Q: The target is ribonuclease P protein component from the Parcubacteria group: MLKKTLRLSRADLDAFFRKRSKFAAGKLVSARFAENNLKYSRFAFVASFEDKQKKKGRAVLRNLLRRRISEIIRIMSENVKAGLDIVFFIKLKNQKAPAHEDLKEDILYVLSKSHLSRSIL

The starting antibody Fv, numbered sequentially along each chain, is: VH: QVQLVQSGSEVKKPGASVKVSCKASGYTFTDYVVSWVRQAPGQGLEWMGWIMSDDGETKYGNNLQGRVTVTTDTSTATAYMEVRSLTSDDTAVYYCARSEGEDFDFSLDVWGQGTLVTVSS VL: DVVMTQSPLSLPVTLGQPASISCRSSQSSDDDYLRYFLNWFQQRPGQSPRRLIYKGSNRTSGVPDRFSGSGSGTTFTLKISRVEAEDVGIYYCMQNMDLLPTFGQGTKVEIK

Predicted structure:
């Protein structure tokens, strides 16, 4: 479980999205990130869904993804550079979660990538 | 002053290739992403791909991935786009674009003047 | 993958009157975050596109304040409060939340 202090709140996300950020892209996941003025990094994720009639099960799927992504970040957080706010984006097809190992591998790939000569890890 | 200057128009036969250049000035080329967008006559805008100027990572539109190659030359601050195996459906104006300043939101704020590529037999 | 659907596709207007263009996304996000990734472009006849609005409602430097962007959920609007002759052209919305930009079909604005 990721500590509450390492999570971006709704207000933090609204502020983050109004400012410039850098990005890294994977196959399943993308990230936007920016420097914060803290001694640690903070994390969030944003899921998007097809705009169809299927509204049932979105909360369950979102909570599953939150748990899986939070656990992956918890395991990896010791390797993540301090002082960053990092937001992961996932676009869901058919309202299905990707396989856990595929999600983990893609998050690792995104975190290991440096765009514009910077490394998250 | 941020500027993108593209190579001149071209006339090609079906089956040929075309390579369009996009020279950047007024900003640190390796800090930004260059996108390519095309517009067939009387049609809308179609995003083709982007390239990270620092490490050369690319992403392409699904229907063009096999025929399009995007590259950069950081020593000349120039992006290139090549379309192979041209057909008459590739007749279009091709644009390069990027985000203004250090804005990494990928919003395509600065555009080149466009390069008309005409494919005719 | 994300489809942006503009309405109307053709918009004849009278000088000095308001104009409104709608854009709808085939994808939605929790907590309405898509609005921060919605952009609007203007393409005057014979010219390259230029960005009018970014992050949903921010005007690009040099864009007149008669242009405004708004919206939430999956539906977004570009408004021109008083149309001028120089506003003739094609207007496009674009989303870039997933780093795979997609454009709407365009809305042609012309003077009656």
């Amino acid at each position: 479980m990721l500590k509450k202090t390492l999570r971006l709140s709704r207000a933090d996300l609204d502020a983050f999205f109004r400012k410039r950020s850098k990005f890294a892209a994977g196959k399943l996941v993308s990230a936007r990130f920016a420097e914060n003025n803290l001694k640690y990094s903070r994390f969030a994720f944003v899921a998007s869904f097809e705009d169809k009639q299927k509204k049932k099960g979105r909360a369950v799927l979102r909570n599953l993804l939150r748990r899986r992504i939070s656990e992956i970040i918890r395991i990896m957080s010791e390797n993540v550079k301090a002082g960053l706010d990092i937001v992961f984006f996932i676009k869901l097809k058919n309202q299905k979660a990707p396989a856990h190992e595929d999600l983990k591998e893609d998050i690792l790939y995104v975190l290991s990538k440096s765009h514009l000569s910077r490394s998250i890890l | 002053q941020v500027q993108l200057v593209q190579s001149g128009s071209e006339v090609k036969k079906p089956g040929a290739s075309v390579k369009v250049s996009c020279k950047a000035s007024g900003y640190t080329f390796t800090d930004y992403v260059v996108s390519w967008v095309r517009q067939a006559p009387g049609q809308g805008l179609e995003w083709m791909g982007w390239i990270m100027s620092d490490d050369g990572e690319t992403k392409y539109g699904n229907n063009l991935q096999g025929r399009v190659t995007v590259t950069t030359d950081t020593s000349t601050a120039t992006a290139y786009m090549e379309v192979r195996s041209l057909t008459s459906d590739d007749t279009a104006v091709y644009y390069c674009a990027r985000s203004e300043g250090e804005d990494f939101d990928f919003s395509l704020d600065v555009w080149g003047q466009g390069t008309l590529v005409t494919v005719s037999s | 993958d994300v489809v942006m659907t503009q309405s109307p596709l053709s918009l004849p207007v009278t000088l000095g009157q308001p104009a409104s263009i709608s854009c709808r996304s085939s994808q939605s996000s929790d907590d309405d975050y898509l609005r921060y990734f919605l952009n609007w472009f203007q393409q005057r006849p014979g010219q390259s596109p230029r960005r009018l609005i970014y992050k949903g409602s921010n005007r690009t430097s040099g864009v007149p304040d008669r242009f405004s962007g708004s919206g939430s959920g999956t539906t977004f609007t570009l408004k021109i409060s008083r149309v001028e002759a120089e506003d003739v052209g094609i207007y496009y919305c674009m989303q870039n939340m997933d780093l795979l930009p997609t454009f709407g079909q365009g809305t042609k604005v012309e003077i009656k």

A: Every structure and effect described here is computed, and none has been confirmed by experiment.

Q: What does heavy Val33 to Phe do?

A: The modelled interaction gets weaker. Both side chains in this CDR-H1 position touch target Phe23, but with Phe in place, heavy Met52 loses its contact with that ring. The larger residue may crowd a shared space.

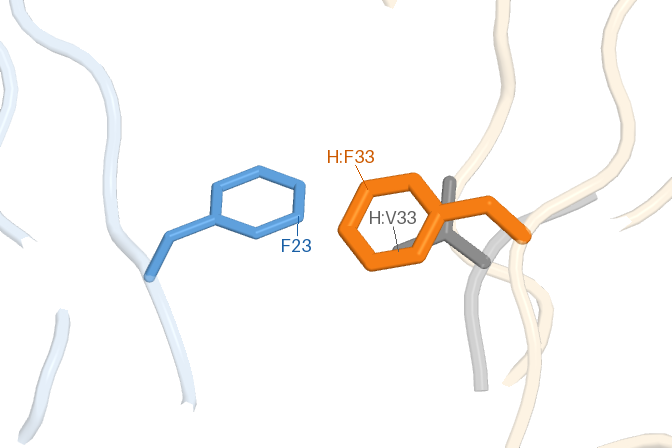
Heavy Val33 to Phe beside target Phe23, with the old side chain gray, the new one orange and target residues blue. Here and below, any dashes link polar atoms that lie close in one sampled model; the text counts only contacts that most of the models share.

Q: And light Met97 to His, in CDR-L3?

A: The predicted effect is negative. His still meets target Phe89, but the backbone hydrogen bond to target Arg32 disappears, as do heavy-chain contacts with target Ala25 and Gly26. A rigid, polar ring probably fits less easily here than flexible Met.

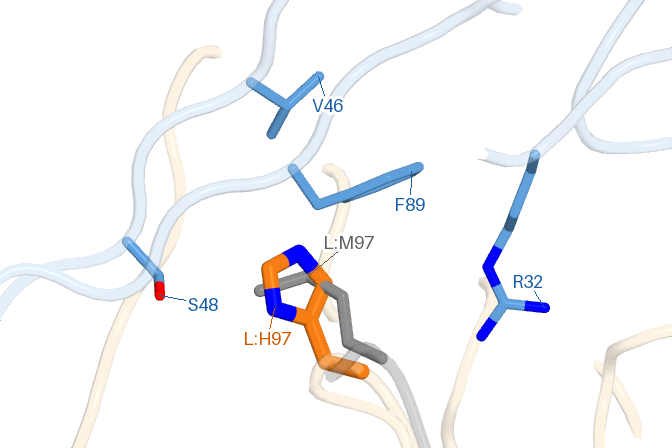
Light Met97 to His, with target Arg32, Val46, Ser48 and Phe89.

Q: How does heavy Asp105 to Glu fare?

A: The predicted effect is neutral. This CDR-H3 Asp only grazes target Ser21 and Arg32, and the longer Glu adds equally faint contact with target Arg20 and Phe23. Neither acid engages firmly, so the starting sequence remains the working design.

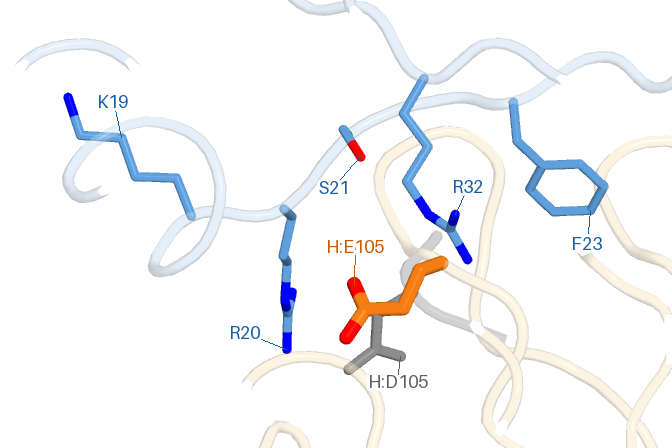
Heavy Asp105 to Glu, near target Arg20, Ser21, Phe23 and Arg32.

Q: What about light Asp98 to Gly?

A: It is predicted to weaken binding. Gly has no side chain to keep this CDR-L3 position's salt bridge with target Lys91, and light Gln27 also loses contacts with target Phe49 and Glu50. The missing charge and a looser loop could both contribute.

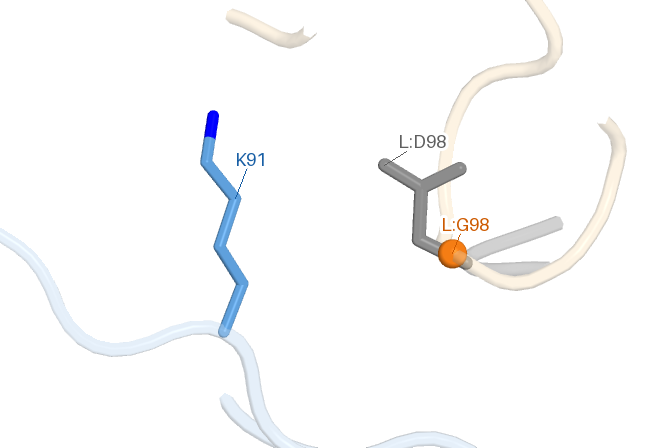
Light Asp98 to Gly, with target Lys91.

Q: What happens with light Phe37 to Leu?

A: This variant is computed to be strongly unfavorable. The CDR-L1 ring lies against target Phe17, Arg32 and Phe89, whereas Leu reaches only Arg32. Leu is also hydrophobic, so the likely problem is size and shape: it fails to span the two target rings.

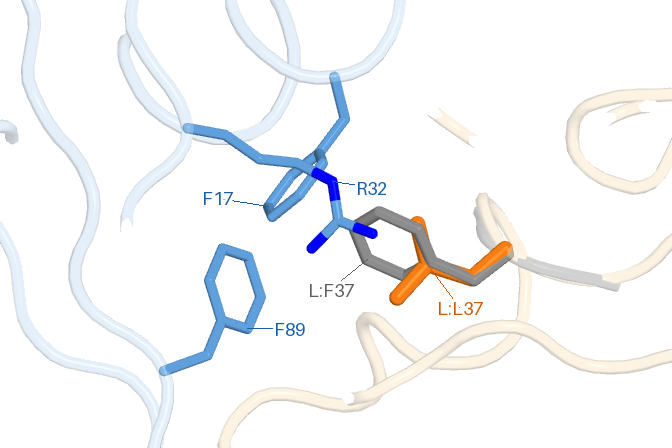
Light Phe37 to Leu, among target Phe17, Arg32 and Phe89.

Q: And light Tyr33 to Asn, in the same loop?

A: It is predicted to destabilize the complex. Tyr covers target Leu13, Phe17 and Val46. Asn gains a hydrogen bond to target Arg10 but gives up Leu13, and light Gln27 again loses contacts. A small amide seems a poor cover for this hydrophobic patch.

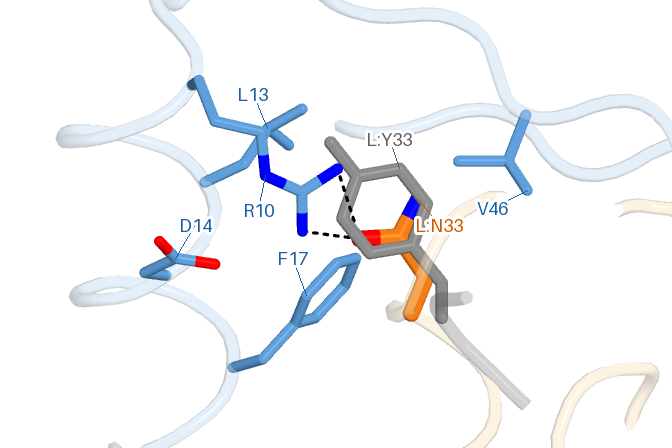
Light Tyr33 to Asn, with target Arg10, Leu13, Phe17 and Val46.

Q: What comes of heavy Phe106 to Leu?

A: The modelled interaction gets stronger, and this becomes the working design. Both CDR-H3 side chains rest against target Phe23, while heavy Lys59 loses its hydrogen bond to the target Gly26 backbone. Those contacts do not explain the gain, though the smaller Leu may fit more comfortably.

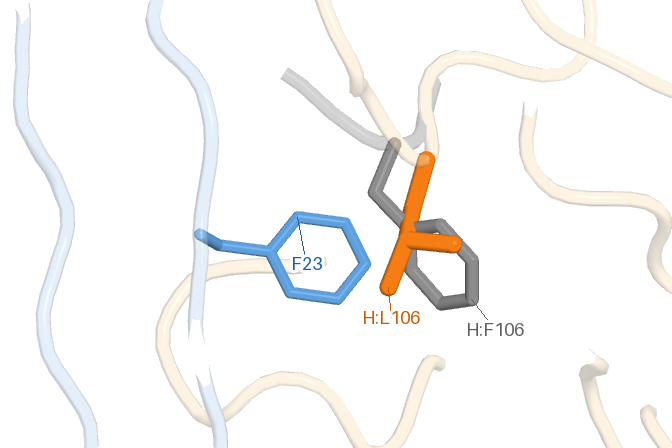
Heavy Phe106 to Leu, beside target Phe23.

Q: What does heavy Asp103 to Ser do on that background?

A: It is predicted to strengthen binding and joins Leu106 in the working design. Ser keeps this CDR-H3 position's contact with target Arg20 and adds a hydrogen bond to the target Ser21 backbone. Asp had no salt bridge with Arg20, so a small hydroxyl donor plausibly serves better than the charge.

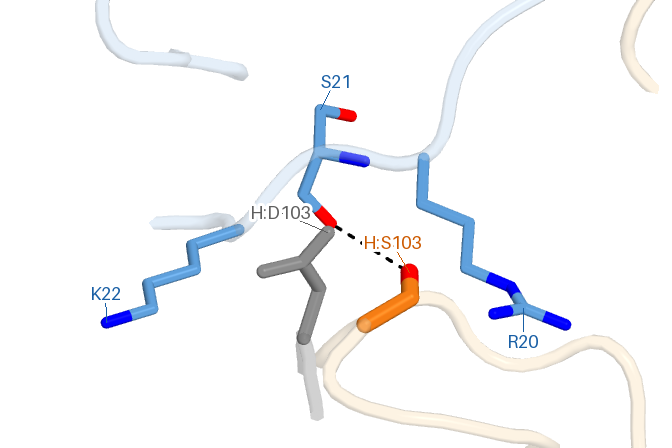
Heavy Asp103 to Ser, with target Arg20, Ser21 and Lys22.

Q: How does light Phe37 to Leu behave in this working design?

A: The predicted effect is again strongly negative. This time the complex cannot be placed reliably, so Leu's contacts are unknown. The result fits a need for the ring between target Phe17 and Phe89.

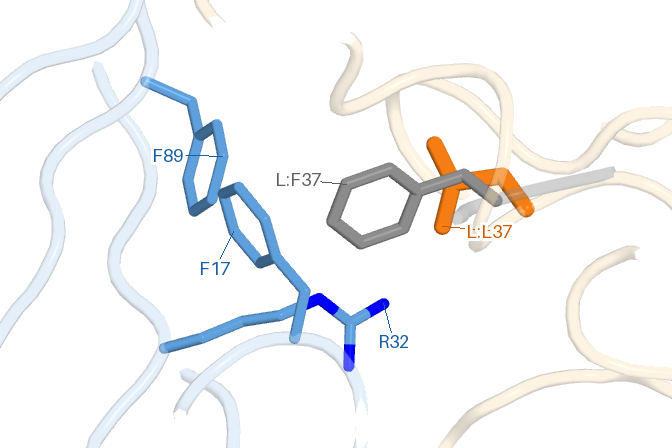
Light Phe37 to Leu, with target Phe17, Arg32 and Phe89.

Q: What about light Asp30 to Gln, in CDR-L1?

A: The modelled interaction is essentially unchanged, so Asp stays. Gln gives up the salt bridge to target Arg62 but keeps the backbone pairing with target Ala47. It also touches target Val46 and hydrogen bonds to the backbones of target Phe45 and Ala47, which may offset the loss.

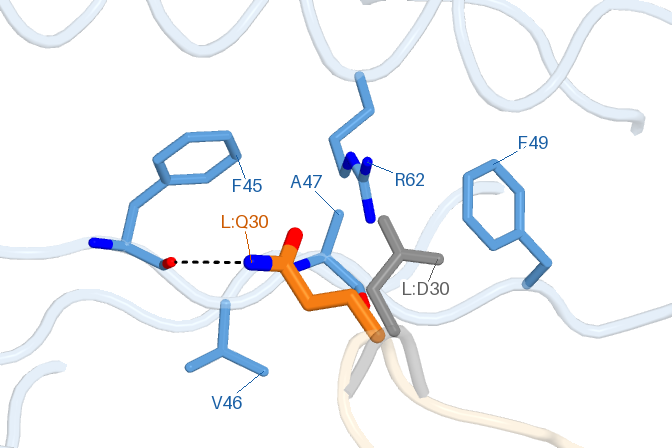
Light Asp30 to Gln, with target Phe45, Val46, Ala47 and Arg62.

Q: And heavy Glu57 to Trp, in CDR-H2?

A: That replacement is computed to be unfavorable. The salt bridge to target Lys113 goes, and the binder shifts. Trp settles against target Phe23 and Ala25, while heavy Trp50 loses both and heavy Val33 loses Phe23. The new ring appears to displace existing contacts.

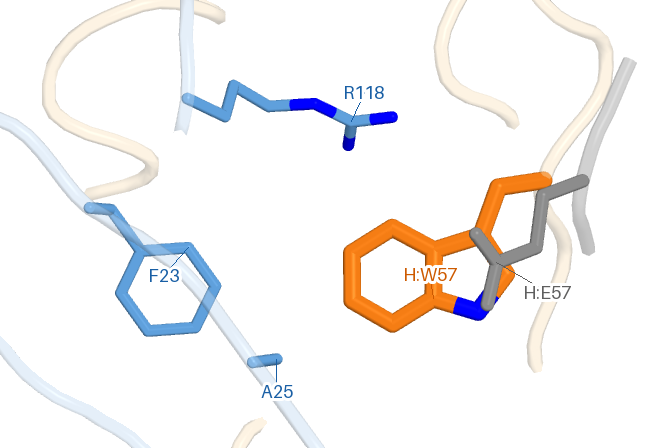
Heavy Glu57 to Trp, with target Phe23, Ala25 and Arg118 and the old binder overlaid on the new pose.

Q: What does light Ser28 to Ile change?

A: The predicted effect is negligible, and Ser is kept. Ile loses a hydrogen bond to target Arg58 but preserves the backbone pairing with target Phe49. This CDR-L1 position seems to work mainly through its backbone.

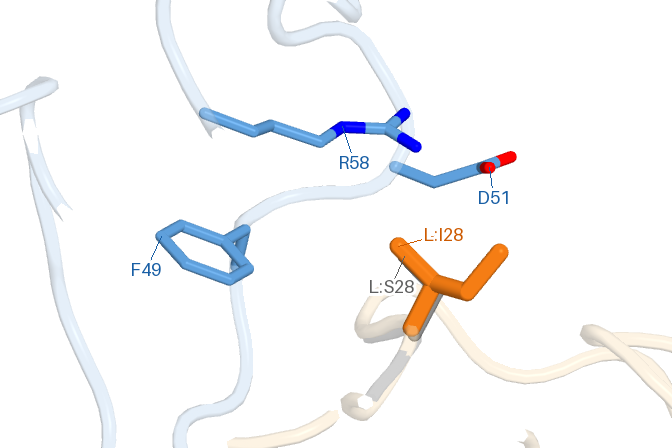
Light Ser28 to Ile, with target Phe49, Asp51 and Arg58.

Q: How about light Leu99 to Arg, in CDR-L3?

A: The modelled interaction gets much weaker. Leu nestles against target Phe23, Ala25 and Ser30, while Arg keeps only Phe23. Heavy Val33 and Trp50 lose their hold there too, despite a new salt bridge from heavy Glu102 to target Lys22. A long cation probably suits neither this largely nonpolar spot nor nearby target Arg32.

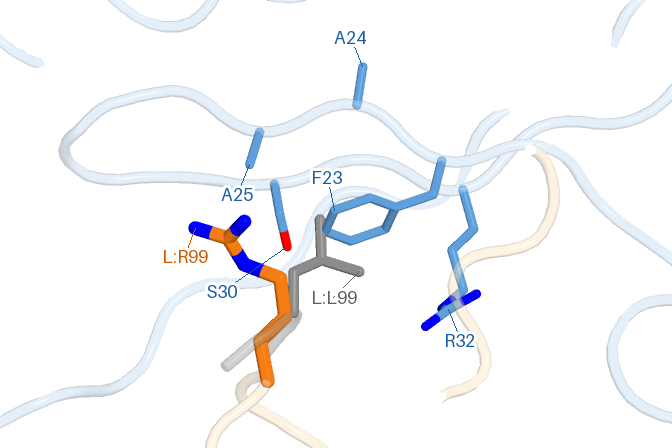
Light Leu99 to Arg, with target Phe23, Ala25, Ser30 and Arg32.

Q: And light Asp31 to Ile?

A: It is predicted to destabilize the complex greatly. This CDR-L1 Asp forms a salt bridge with target Arg10, whereas Ile meets target Leu13 and Val46. Heavy Val33 and Trp50 also lose target Phe23. The charge pair may help position the whole binder, a job the hydrophobic contacts do not take over.

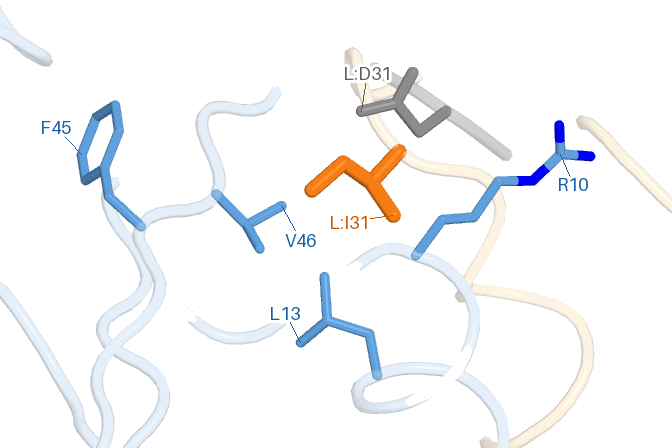
Light Asp31 to Ile, with target Arg10, Leu13 and Val46.

Q: What happens with light Tyr33 to Trp?

A: The predicted effect is about neutral, so Tyr stays. Trp retains target Leu13, Phe17 and Val46 and extends to target Arg10 and Asp14. Together with the Asn variant, this suggests that an aromatic cover matters but a bigger one adds little.

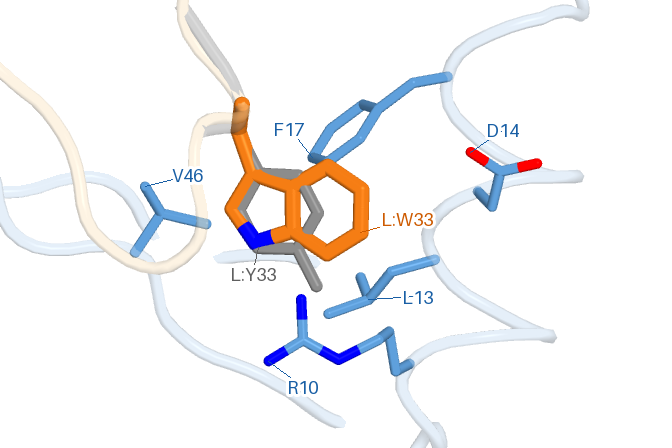
Light Tyr33 to Trp, with target Arg10, Leu13, Asp14, Phe17 and Val46.

Q: Which design comes out best?

A: The one with heavy Phe106 to Leu and heavy Asp103 to Ser, which has a confidently modelled interface and is predicted to bind far more strongly than the start: VH: QVQLVQSGSEVKKPGASVKVSCKASGYTFTDYVVSWVRQAPGQGLEWMGWIMSDDGETKYGNNLQGRVTVTTDTSTATAYMEVRSLTSDDTAVYYCARSEGESFDLSLDVWGQGTLVTVSS VL: DVVMTQSPLSLPVTLGQPASISCRSSQSSDDDYLRYFLNWFQQRPGQSPRRLIYKGSNRTSGVPDRFSGSGSGTTFTLKISRVEAEDVGIYYCMQNMDLLPTFGQGTKVEIK

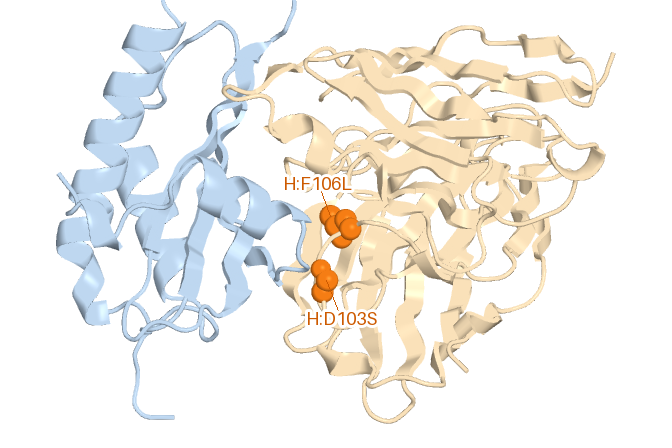
The final complex, with the target pale blue, the binder pale orange and the replaced side chains as orange spheres.

Q: What does this target want from a binder?

A: The predictions favor aromatic rings at light 37, across target Phe17 and Phe89, and at light 33, over target Leu13, Phe17 and Val46. Around target Phe23 they favor modest aliphatic side chains: heavy Val33, heavy Leu106 and light Leu99. They also prefer flexible Met at light 97 and Ser at heavy 103, bonded to the target backbone.

Acids are favored at light 31, light 98 and heavy 57, facing target Arg10, Lys91 and Lys113. Light 28 and 30 tolerate the replacements tried, with their backbone pairing intact, and heavy 105 accepts either acid. The predictions argue against shrinking the light-chain aromatics, removing those three salt bridges, or pushing extra bulk or positive charge against target Phe23.